Q: An aspartate sits in a loop among the helices of this site. What protein does it belong to, and what faces it?

A: The target is a helix-turn-helix transcriptional regulator from Lactococcus, possibly one domain of it, and the binder is an antibody Fv. All structures and changes in binding here come from computation, not measurement.

Q: Take this target sequence: MLETHKSRKVNTTYSGMWNKIEKIMQEKNISTYRLSKMTGISKQYFSQMKLKQTENPSFETVCKIADALDVDINVFREK

And this starting binder: VH: EVQLVESGGGLVQPGGSLRLSCAASGFTFSDNNMHWVRQATGKGLEWVSGINKFGLINYPDSVKGRFTISRENAKNSLYLQMNSLRAGDTAVYYCARFVTYYGRYPYGMDVWGQGTTVTVSS VL: DIQMTQSPSTLSASVGDRVTITCRASQSVYNSLAWYQQKPGKAPKLLIYKADNLYSGVPSRFSGSGSGTEFTLTISSLQPDDFATYYCKQDYLIQTFGQGTKVEIK

Predicted structure:
């Protein structure tokens, strides 16, 4: 049986998640505006995440961000 | 059946231009990230360009400014416009699908074309 | 860019041998590493994704391990079909391949 437990790998804390997002954005030269357009997530939400004023994002929100940035969602799980 | 078929390779002089095409079938093209990977005879694989499903594009420094990747989702087609070609661009060019997360287990290039050969000769 | 260094470059082995190939990244790529097999004149074939997940249809003698900067591909008992060149590739950032490891008949 092939592995089907992809969803369980997202269930972590997202402390410092904006720092990881920002690093990837800088390396890939992606603006917050473009990330917002690609994901459908408001720029205000990203600002709140930067200021640590949001709760942990939903699994679907993390997936949208990971897809737009072309990274595996597990890059957000470290520590 | 999932297939990728490259075309447009050939012989070209240094400084010349060539446009590669990749025709996709058997999957929803617009939902997938697409890449070009090349390999010179007897050498390793080198990633050349990628375009994700949102149109985000990336290049390595070796081709940046000379190569342009594009896609036409309505035609299930991926393209690579190659300008200012050099002898070092001589290679087989592969088109590949990159499957990402969201209900899928392979996170990598799971389907490749047969390749098309580009020869840049002085 | 993240550089990927494979070792060894060439490996001579006999059928039945346990084969280990190592891949080292110049910075952490987390688990964003895949292994590919390529035979002469053919396109590469995905073996392992996300460091340790076996791609569909790949024989169970293949396995991957590691995270961060060091990764290993293991073939538990080498078969005649396994003589090929193996590449690691990171896809954390701009994708990069290792130089390849050719597995040859001893």
């Amino acid at each position: 049986m092939l592995e089907t437990h992809k969803s369980r790998k997202v269930n972590t804390t997202y402390s410092g998640m904006w720092n990881k997002i920002e690093k990837i954005m800088q390396e890939k030269n992606i603006s917050t505006y473009r990330l917002s357009k690609m994901t459908g997530i408001s720029k205000q939400y990203f600002s709140q995440m930067k200021l640590k004023q949001t709760e942990n994002p939903s699994f679907e929100t993390v997936c949208k961000i990971a897809d737009a940035l072309d990274v595996d969602i597990n890059v957000f799980r470290e520590k | 059946e999932v297939q990728l078929v490259e075309s447009g390779g050939g012989l070209v002089q240094p400084g010349g231009s060539l446009r590669l095409s990749c025709a996709a079938s058997g999957f929803t093209f617009s939902d997938n990230n697409m890449h070009w990977v090349r390999q010179a005879t007897g050498k390793g694989l080198e990633w050349v360009s990628g375009i994700n499903k949102f149109g985000l594009i990336n290049y390595p420094d070796s081709v940046k400014g000379r190569f342009t990747i594009s896609r036409e989702n309505a035609k299930n087609s991926l393209y690579l416009q190659m300008n200012s070609l050099r002898a070092g661009d001589t290679a087989v060019y592969y088109c590949a699908r990159f499957v990402t997360y969201y209900g899928r287990y392979p996170y990598g290039m799971d389907v490749w074309g047969q390749g098309t050969t580009v020869t840049v000769s002085s | 860019d993240i550089q990927m260094t494979q070792s060894p470059s060439t490996l001579s082995a006999s059928v039945g041998d346990r084969v280990t190939i190592t891949c080292r990244a110049s910075q952490s790529v987390y688990n964003s590493l895949a292994w590919y097999q390529q035979k002469p004149g053919k396109a590469p074939k995905l073996l392992i994704y996300k460091a340790d997940n076996l791609y569909s249809g790949v024989p169970s003698r293949f396995s991957g391990s590691g995270s961060g900067t060091e990764f290993t591909l293991t073939i538990s008992s080498l078969q005649p079909d396994d003589f090929a060149t193996y590449y690691c590739k990171q896809d954390y950032l701009i994708q990069t391949f290792g130089q390849g490891t050719k597995v040859e008949i001893k």

How are residues labelled?

A: H: and L: mark the binder's heavy and light chains, each numbered sequentially. Target residues have no prefix.

Q: The first step puts histidine in place of H:Tyr107, isoleucine in place of L:Ser56 and aspartate in place of L:Tyr92. H:Tyr107 hydrogen-bonds to the Val71 and Asp72 backbone, L:Tyr92 rests on Ile24 and Val75, and L:Ser56 has no stable partner. Is predicted binding weaker?

A: Yes, much weaker. No reliable pose emerges. Placing a charge against two hydrophobic residues is a plausible cause.

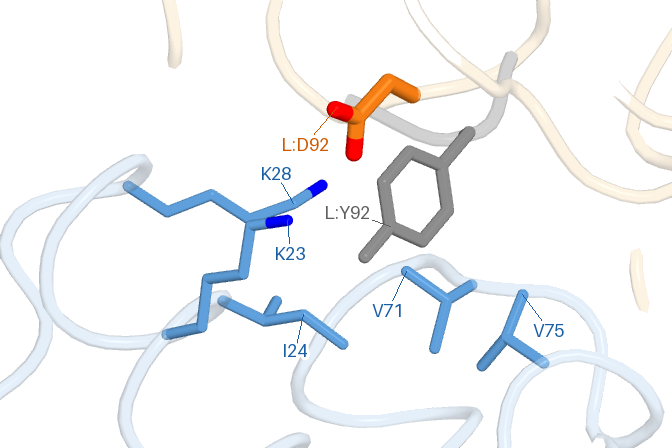
Aspartate in place of L:Tyr92 near Ile24 and Val75, with the old side chain gray, the new one orange and target residues blue. Each close-up shows one of several predicted models, with close polar atoms joined by dashes; the text follows the consensus of the predictions, so the two can differ.

Q: Evaluate leucine in place of H:Phe54, proline in place of H:Tyr105 and valine in place of L:Tyr30. H:Phe54 lies against Met38, Asp67 and Ala68, L:Tyr30 against Val75, and H:Tyr105 against nothing consistently.

A: The variant probably underperforms the current lead. Its placement is uncertain, perhaps because smaller side chains replace two contacting rings.

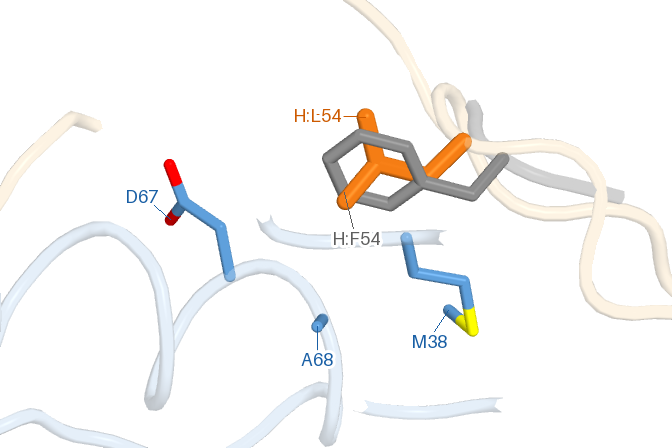
Leucine in place of H:Phe54, with Met38, Asp67 and Ala68.

Q: Again take leucine in place of H:Phe54, now with glutamate in place of H:Asn58, which grazes Lys28, and tyrosine in place of L:Leu93, which meets Glu27. Does that help or harm?

A: It harms predicted binding greatly, leaving no dependable pose. The recurring leucine is suspect, though never tested alone.

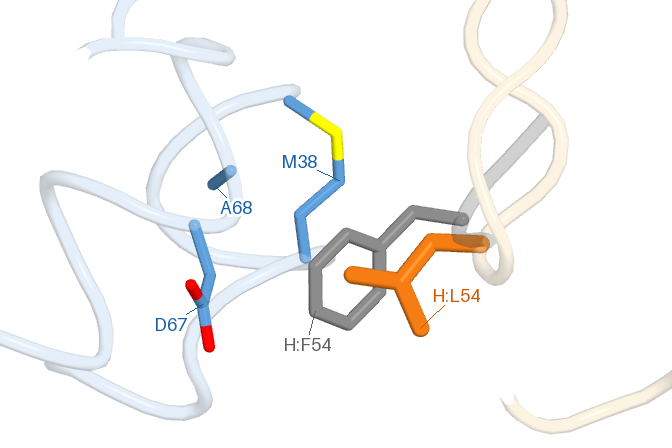
Leucine in place of H:Phe54, overlaid on the earlier pose beside Met38, Asp67 and Ala68.

Q: Next come histidine in place of H:Leu56, serine in place of H:Arg104 and arginine in place of L:Ile94. Only H:Leu56 has a steady contact, Ile30. Is the binder weaker?

A: No, it is predicted to be stronger and becomes the current lead. H:His56 keeps Ile30 and adds packing and a hydrogen bond with Arg34, while the other two remain unengaged. A polar ring may suit this partly hydrophobic, partly charged patch.

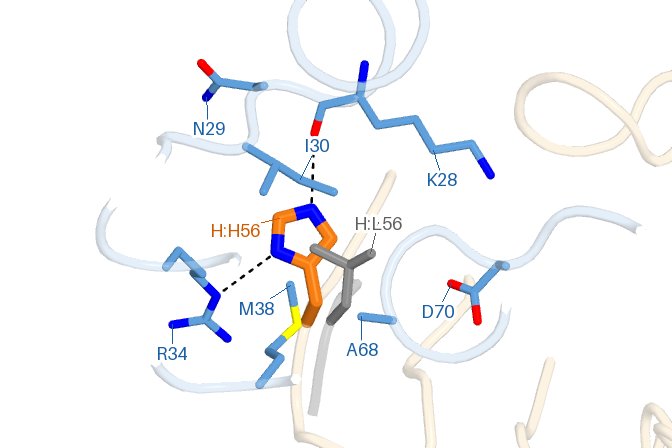
Histidine in place of H:Leu56, near Ile30 and Arg34.

Q: How does the design compare with isoleucine in place of H:Thr100, which brushes Asp67, and aspartate in place of H:Ser104, which has no regular partner?

A: It likely falls below the current lead. Contacts at both positions are unchanged, and H:Tyr107 even regains a bond to the Asp72 backbone, so they don't explain the loss.

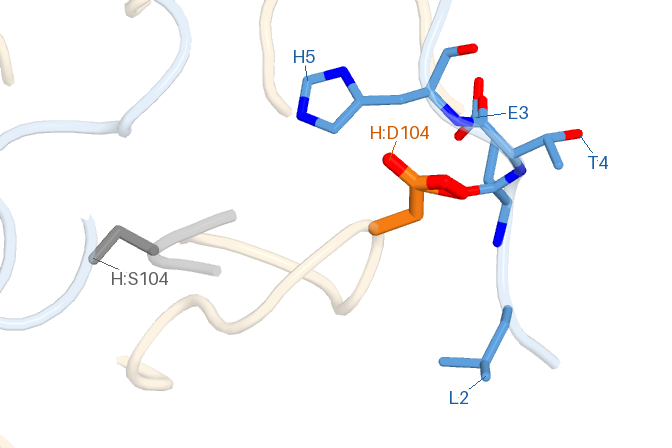
Aspartate in place of H:Ser104, near Glu3 and His5.

Q: Tell me plainly about lysine in place of H:Phe54 and threonine in place of L:Tyr30, the rings against Met38 and Val75 respectively.

A: They do great harm to predicted binding, and the model cannot settle on a pose. Lysine could pair with Asp67, but presumably lacks the ring's broad packing surface.

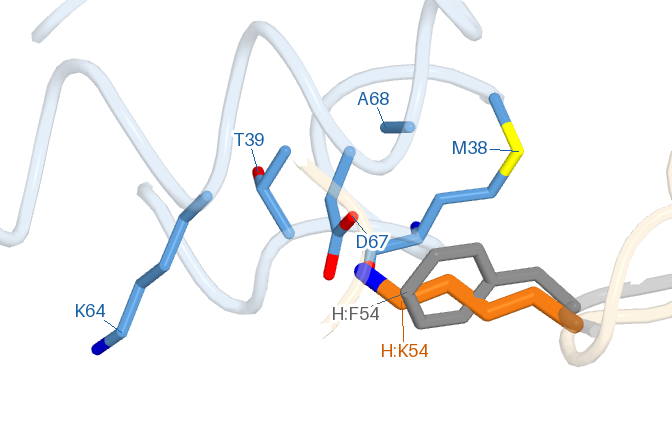
Lysine in place of H:Phe54, near Met38, Asp67 and Ala68.

Q: Consider tyrosine in place of H:Phe54, tyrosine in place of H:His56 and asparagine in place of H:Gly103. The phenylalanine covers Met38, the histidine bonds to Arg34, and the glycine skims Ile73. Is binding weaker?

A: Yes, in the prediction. H:Tyr54 keeps the old packing, and H:Asn103 makes no lasting contact. H:Tyr56 trades the Arg34 hydrogen bond for one to the Lys28 backbone, possibly a poor exchange.

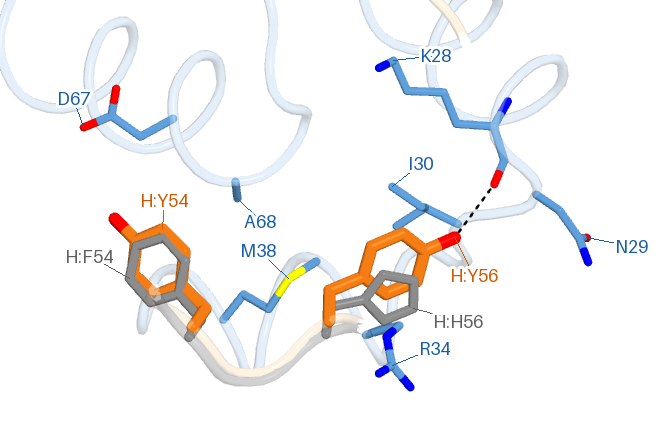
Tyrosines in place of H:His56 and H:Phe54, with Lys28, Arg34, Met38 and Asp67.

Q: Assess leucine in place of H:Asn52, glutamate in place of H:Ser104 and leucine in place of L:Tyr30. H:Asn52 hydrogen-bonds to Asp70 and the Ala68 backbone, H:Ser104 is free, and L:Tyr30 meets Val75.

A: This probably trails the current lead by far. No trustworthy pose appears. Leucine's side chain cannot supply asparagine's hydrogen bonds, which may be part of the reason.

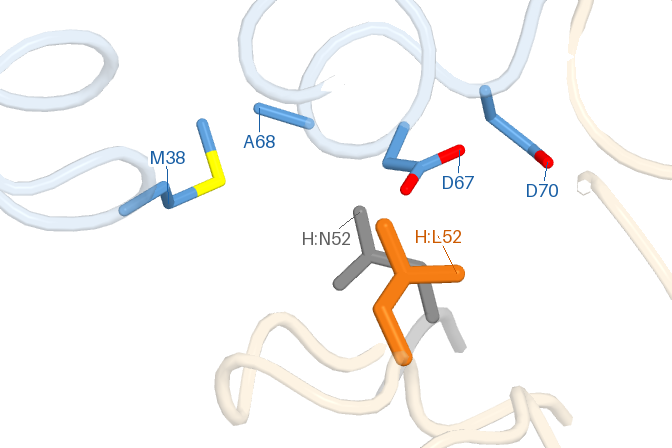
Leucine in place of H:Asn52, beside Ala68 and Asp70.

Q: Do isoleucine in place of L:Tyr30, Val75's neighbour, and glycine in place of the unengaged L:Arg94 help or harm?

A: They are expected to harm. L:Ile30 still reaches Val75 and L:Gly94 has no steady partner, but the pose moves. Hydrophobicity alone may not replace the ring.

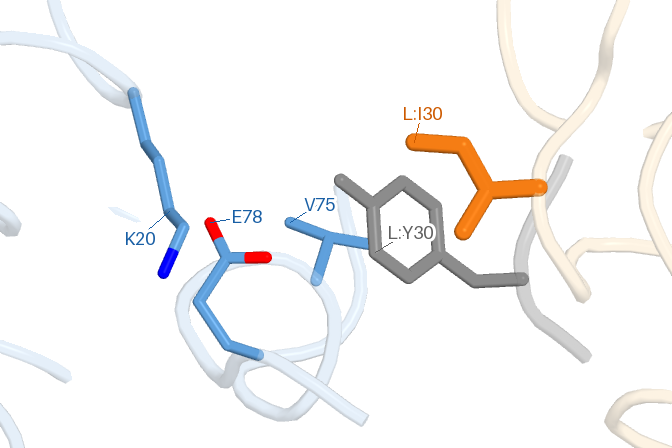
Isoleucine in place of L:Tyr30, with Lys20 and Val75.

Q: Now take serine in place of H:Tyr101 and phenylalanine in place of H:Tyr107. Neither tyrosine holds a steady contact in the current lead. Does binding weaken?

A: No, it is predicted to strengthen, and both edits carry forward. H:Phe107 lies against Val71 and Asp72, and H:Ser101 grazes Asp72. L:Gln27 gains a hydrogen bond to Lys23, and L:Tyr30 reaches Lys20. Trimming these side chains may let the binder sit more snugly.

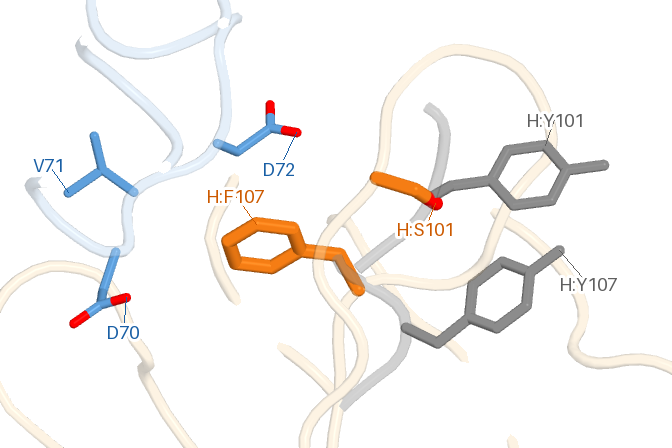
Phenylalanine in place of H:Tyr107 and serine in place of H:Tyr101, by Val71 and Asp72.

Q: Evaluate lysine in place of H:Asn52, the partner of Ala68 and Asp70, with tyrosine in place of L:Asn31, which lightly touches Asp72 and Asn74.

A: It probably does far worse than the current lead, with no convincing pose. Lysine complements Asp70's charge, but may be too long to reproduce asparagine's bonds.

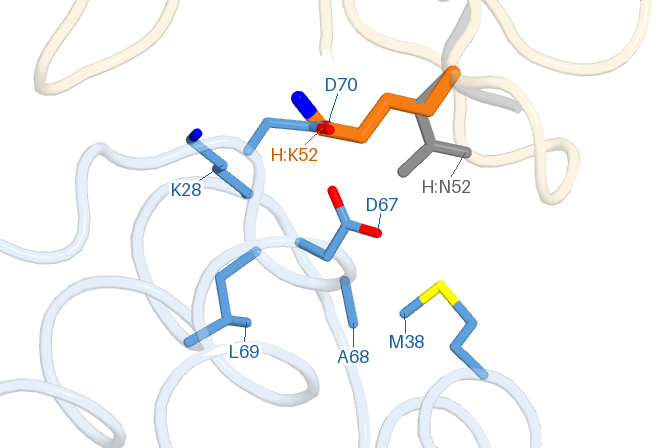
Lysine in place of H:Asn52, near Ala68 and Asp70.

Q: What about serine in place of H:Asp31, which has no stable contact, and tyrosine in place of H:Phe54, on Met38, Asp67 and Ala68? Help or harm?

A: They help predicted binding, giving a new current lead. H:Tyr54 keeps the packing and adds hydrogen bonds to Asp67 and, through backbone, with Arg34. L:Tyr92 gains a backbone bond with Lys28, while H:Ser31 stays free. The same tyrosine appeared in a losing step, so its benefit may depend on the surrounding residues.

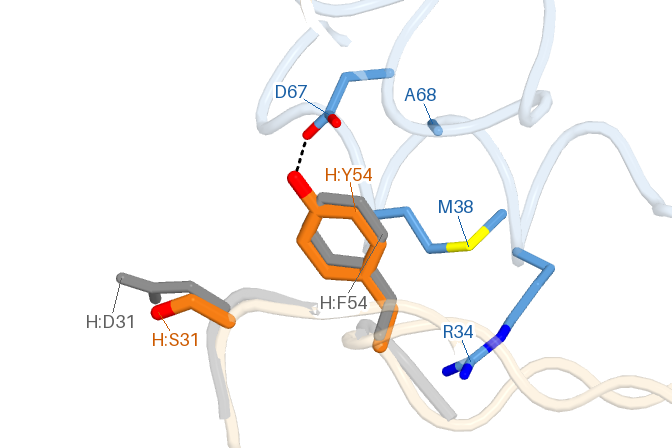
Tyrosine in place of H:Phe54 and serine in place of H:Asp31, with Arg34, Met38 and Asp67.

Q: Is the binder weaker with glutamate in place of H:Gly55, which skims Arg34, and alanine in place of L:Asn31, which skims Asp72 and Asn74?

A: No, predicted binding is about unchanged, and the current lead stays. H:Glu55 forms no salt bridge with Arg34, and L:Ala31 loses only faint contacts. Both positions seem peripheral.

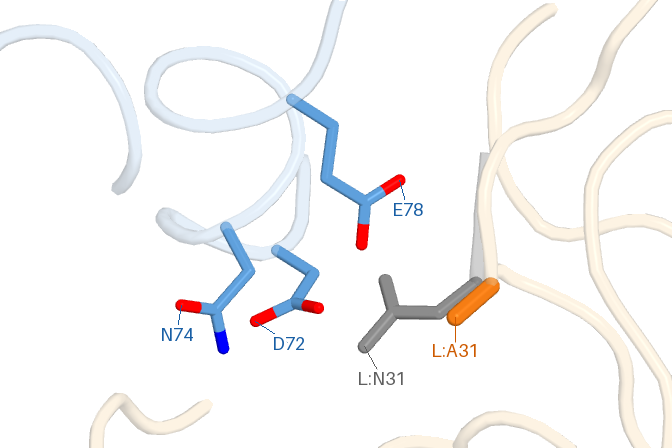
Alanine in place of L:Asn31, near Asp72 and Asn74.

Q: Judge arginine in place of H:Tyr54, which covers Met38 and bonds to Asp67, with methionine in place of L:Leu93, which rests on Ile24 and Glu27.

A: This likely ranks far below the current lead. H:Arg54 forms salt bridges with Glu60 and Asp67, and L:Met93 meets Lys28, but the binder shifts and H:Asn33 and H:Asn52 lose Asp70. The new charge pairs apparently cannot make up for that.

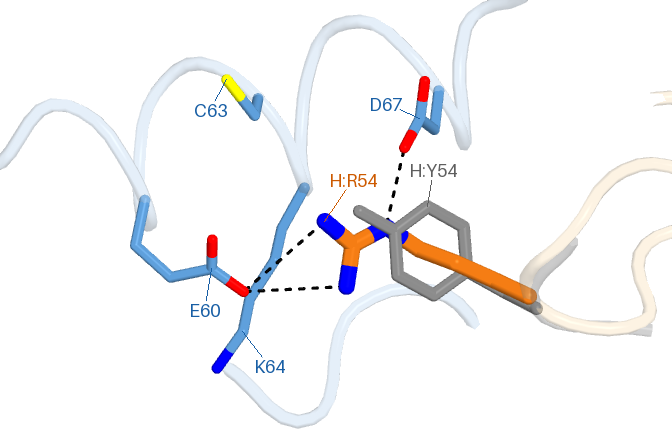
Arginine in place of H:Tyr54, with Glu60, Lys64 and Asp67.

Q: Tell me whether asparagine in place of H:Gly103, just touching Glu3, and serine in place of the uninvolved L:Gln95 help or harm.

A: Neither, really, by prediction, so they are not kept. Neither new residue holds on to the target, which may explain the indifference.

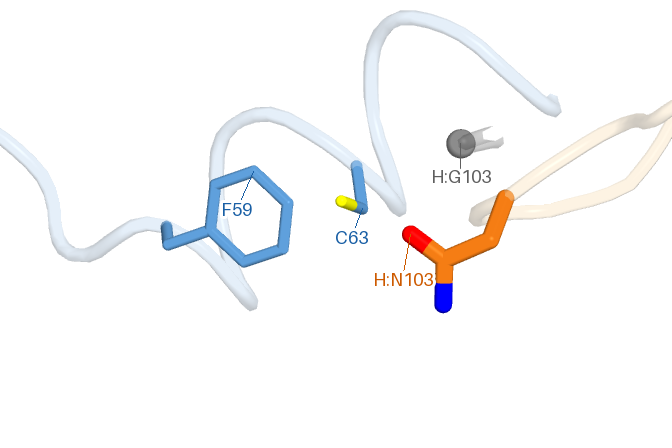
Asparagine in place of H:Gly103, near Phe59 and Cys63.

Q: Take tyrosine in place of H:Lys53, which forms a salt bridge with Asp67, and arginine in place of L:Asn31, on the fringe of Asp72 and Asn74. Is binding weaker?

A: Yes, it is predicted to be far weaker. H:Tyr53 hydrogen-bonds to Asp67 and L:Arg31 brushes Glu78, but the pose slips, breaking the bonds from H:Asn33 to Asp70 and H:Tyr54 to Asp67. The salt bridge may have been holding the loop in position.

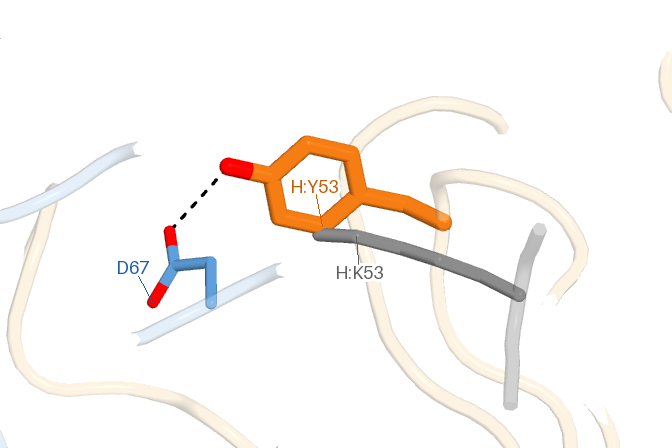
Tyrosine in place of H:Lys53, beside Asp67.

Q: Which design comes out best?

A: The one from the twelfth step: VH: EVQLVESGGGLVQPGGSLRLSCAASGFTFSSNNMHWVRQATGKGLEWVSGINKYGHINYPDSVKGRFTISRENAKNSLYLQMNSLRAGDTAVYYCARFVTSYGSYPFGMDVWGQGTTVTVSS VL: DIQMTQSPSTLSASVGDRVTITCRASQSVYNSLAWYQQKPGKAPKLLIYKADNLYSGVPSRFSGSGSGTEFTLTISSLQPDDFATYYCKQDYLRQTFGQGTKVEIK

It carries H:Ser31, H:Tyr54, H:His56, H:Ser101, H:Ser104, H:Phe107 and L:Arg94. Its predicted binding is far better than the start's, with moderate confidence in the interface.

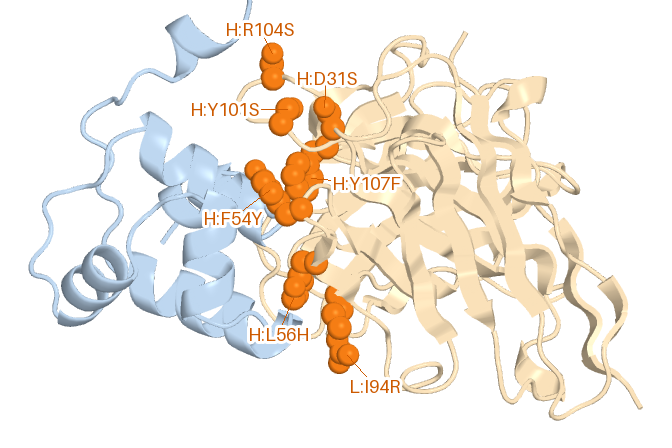
The final complex, with the target pale blue, the binder pale orange and changed side chains as orange spheres.

Q: What does this target want from a binder?

A: The predictions favor short hydrogen-bonding side chains, H:Asn33 and H:Asn52, at the loop aspartate, Asp70. They favor positive charges at H:Lys53 for Asp67 and L:Lys50 for Asp72. Rings suit the packing surfaces: H:Tyr54 on Met38 and Ala68, H:His56 on Ile30, H:Phe107 on Val71, and L:Tyr30 and L:Tyr92 around Val75, with L:Leu93 beside them on Ile24.

They argue against aliphatic or charged replacements for those rings, against replacing H:Asn52 or H:Lys53, and against new contacts that come at the expense of Asp70. Since every step combines edits, each single-position preference remains an inference.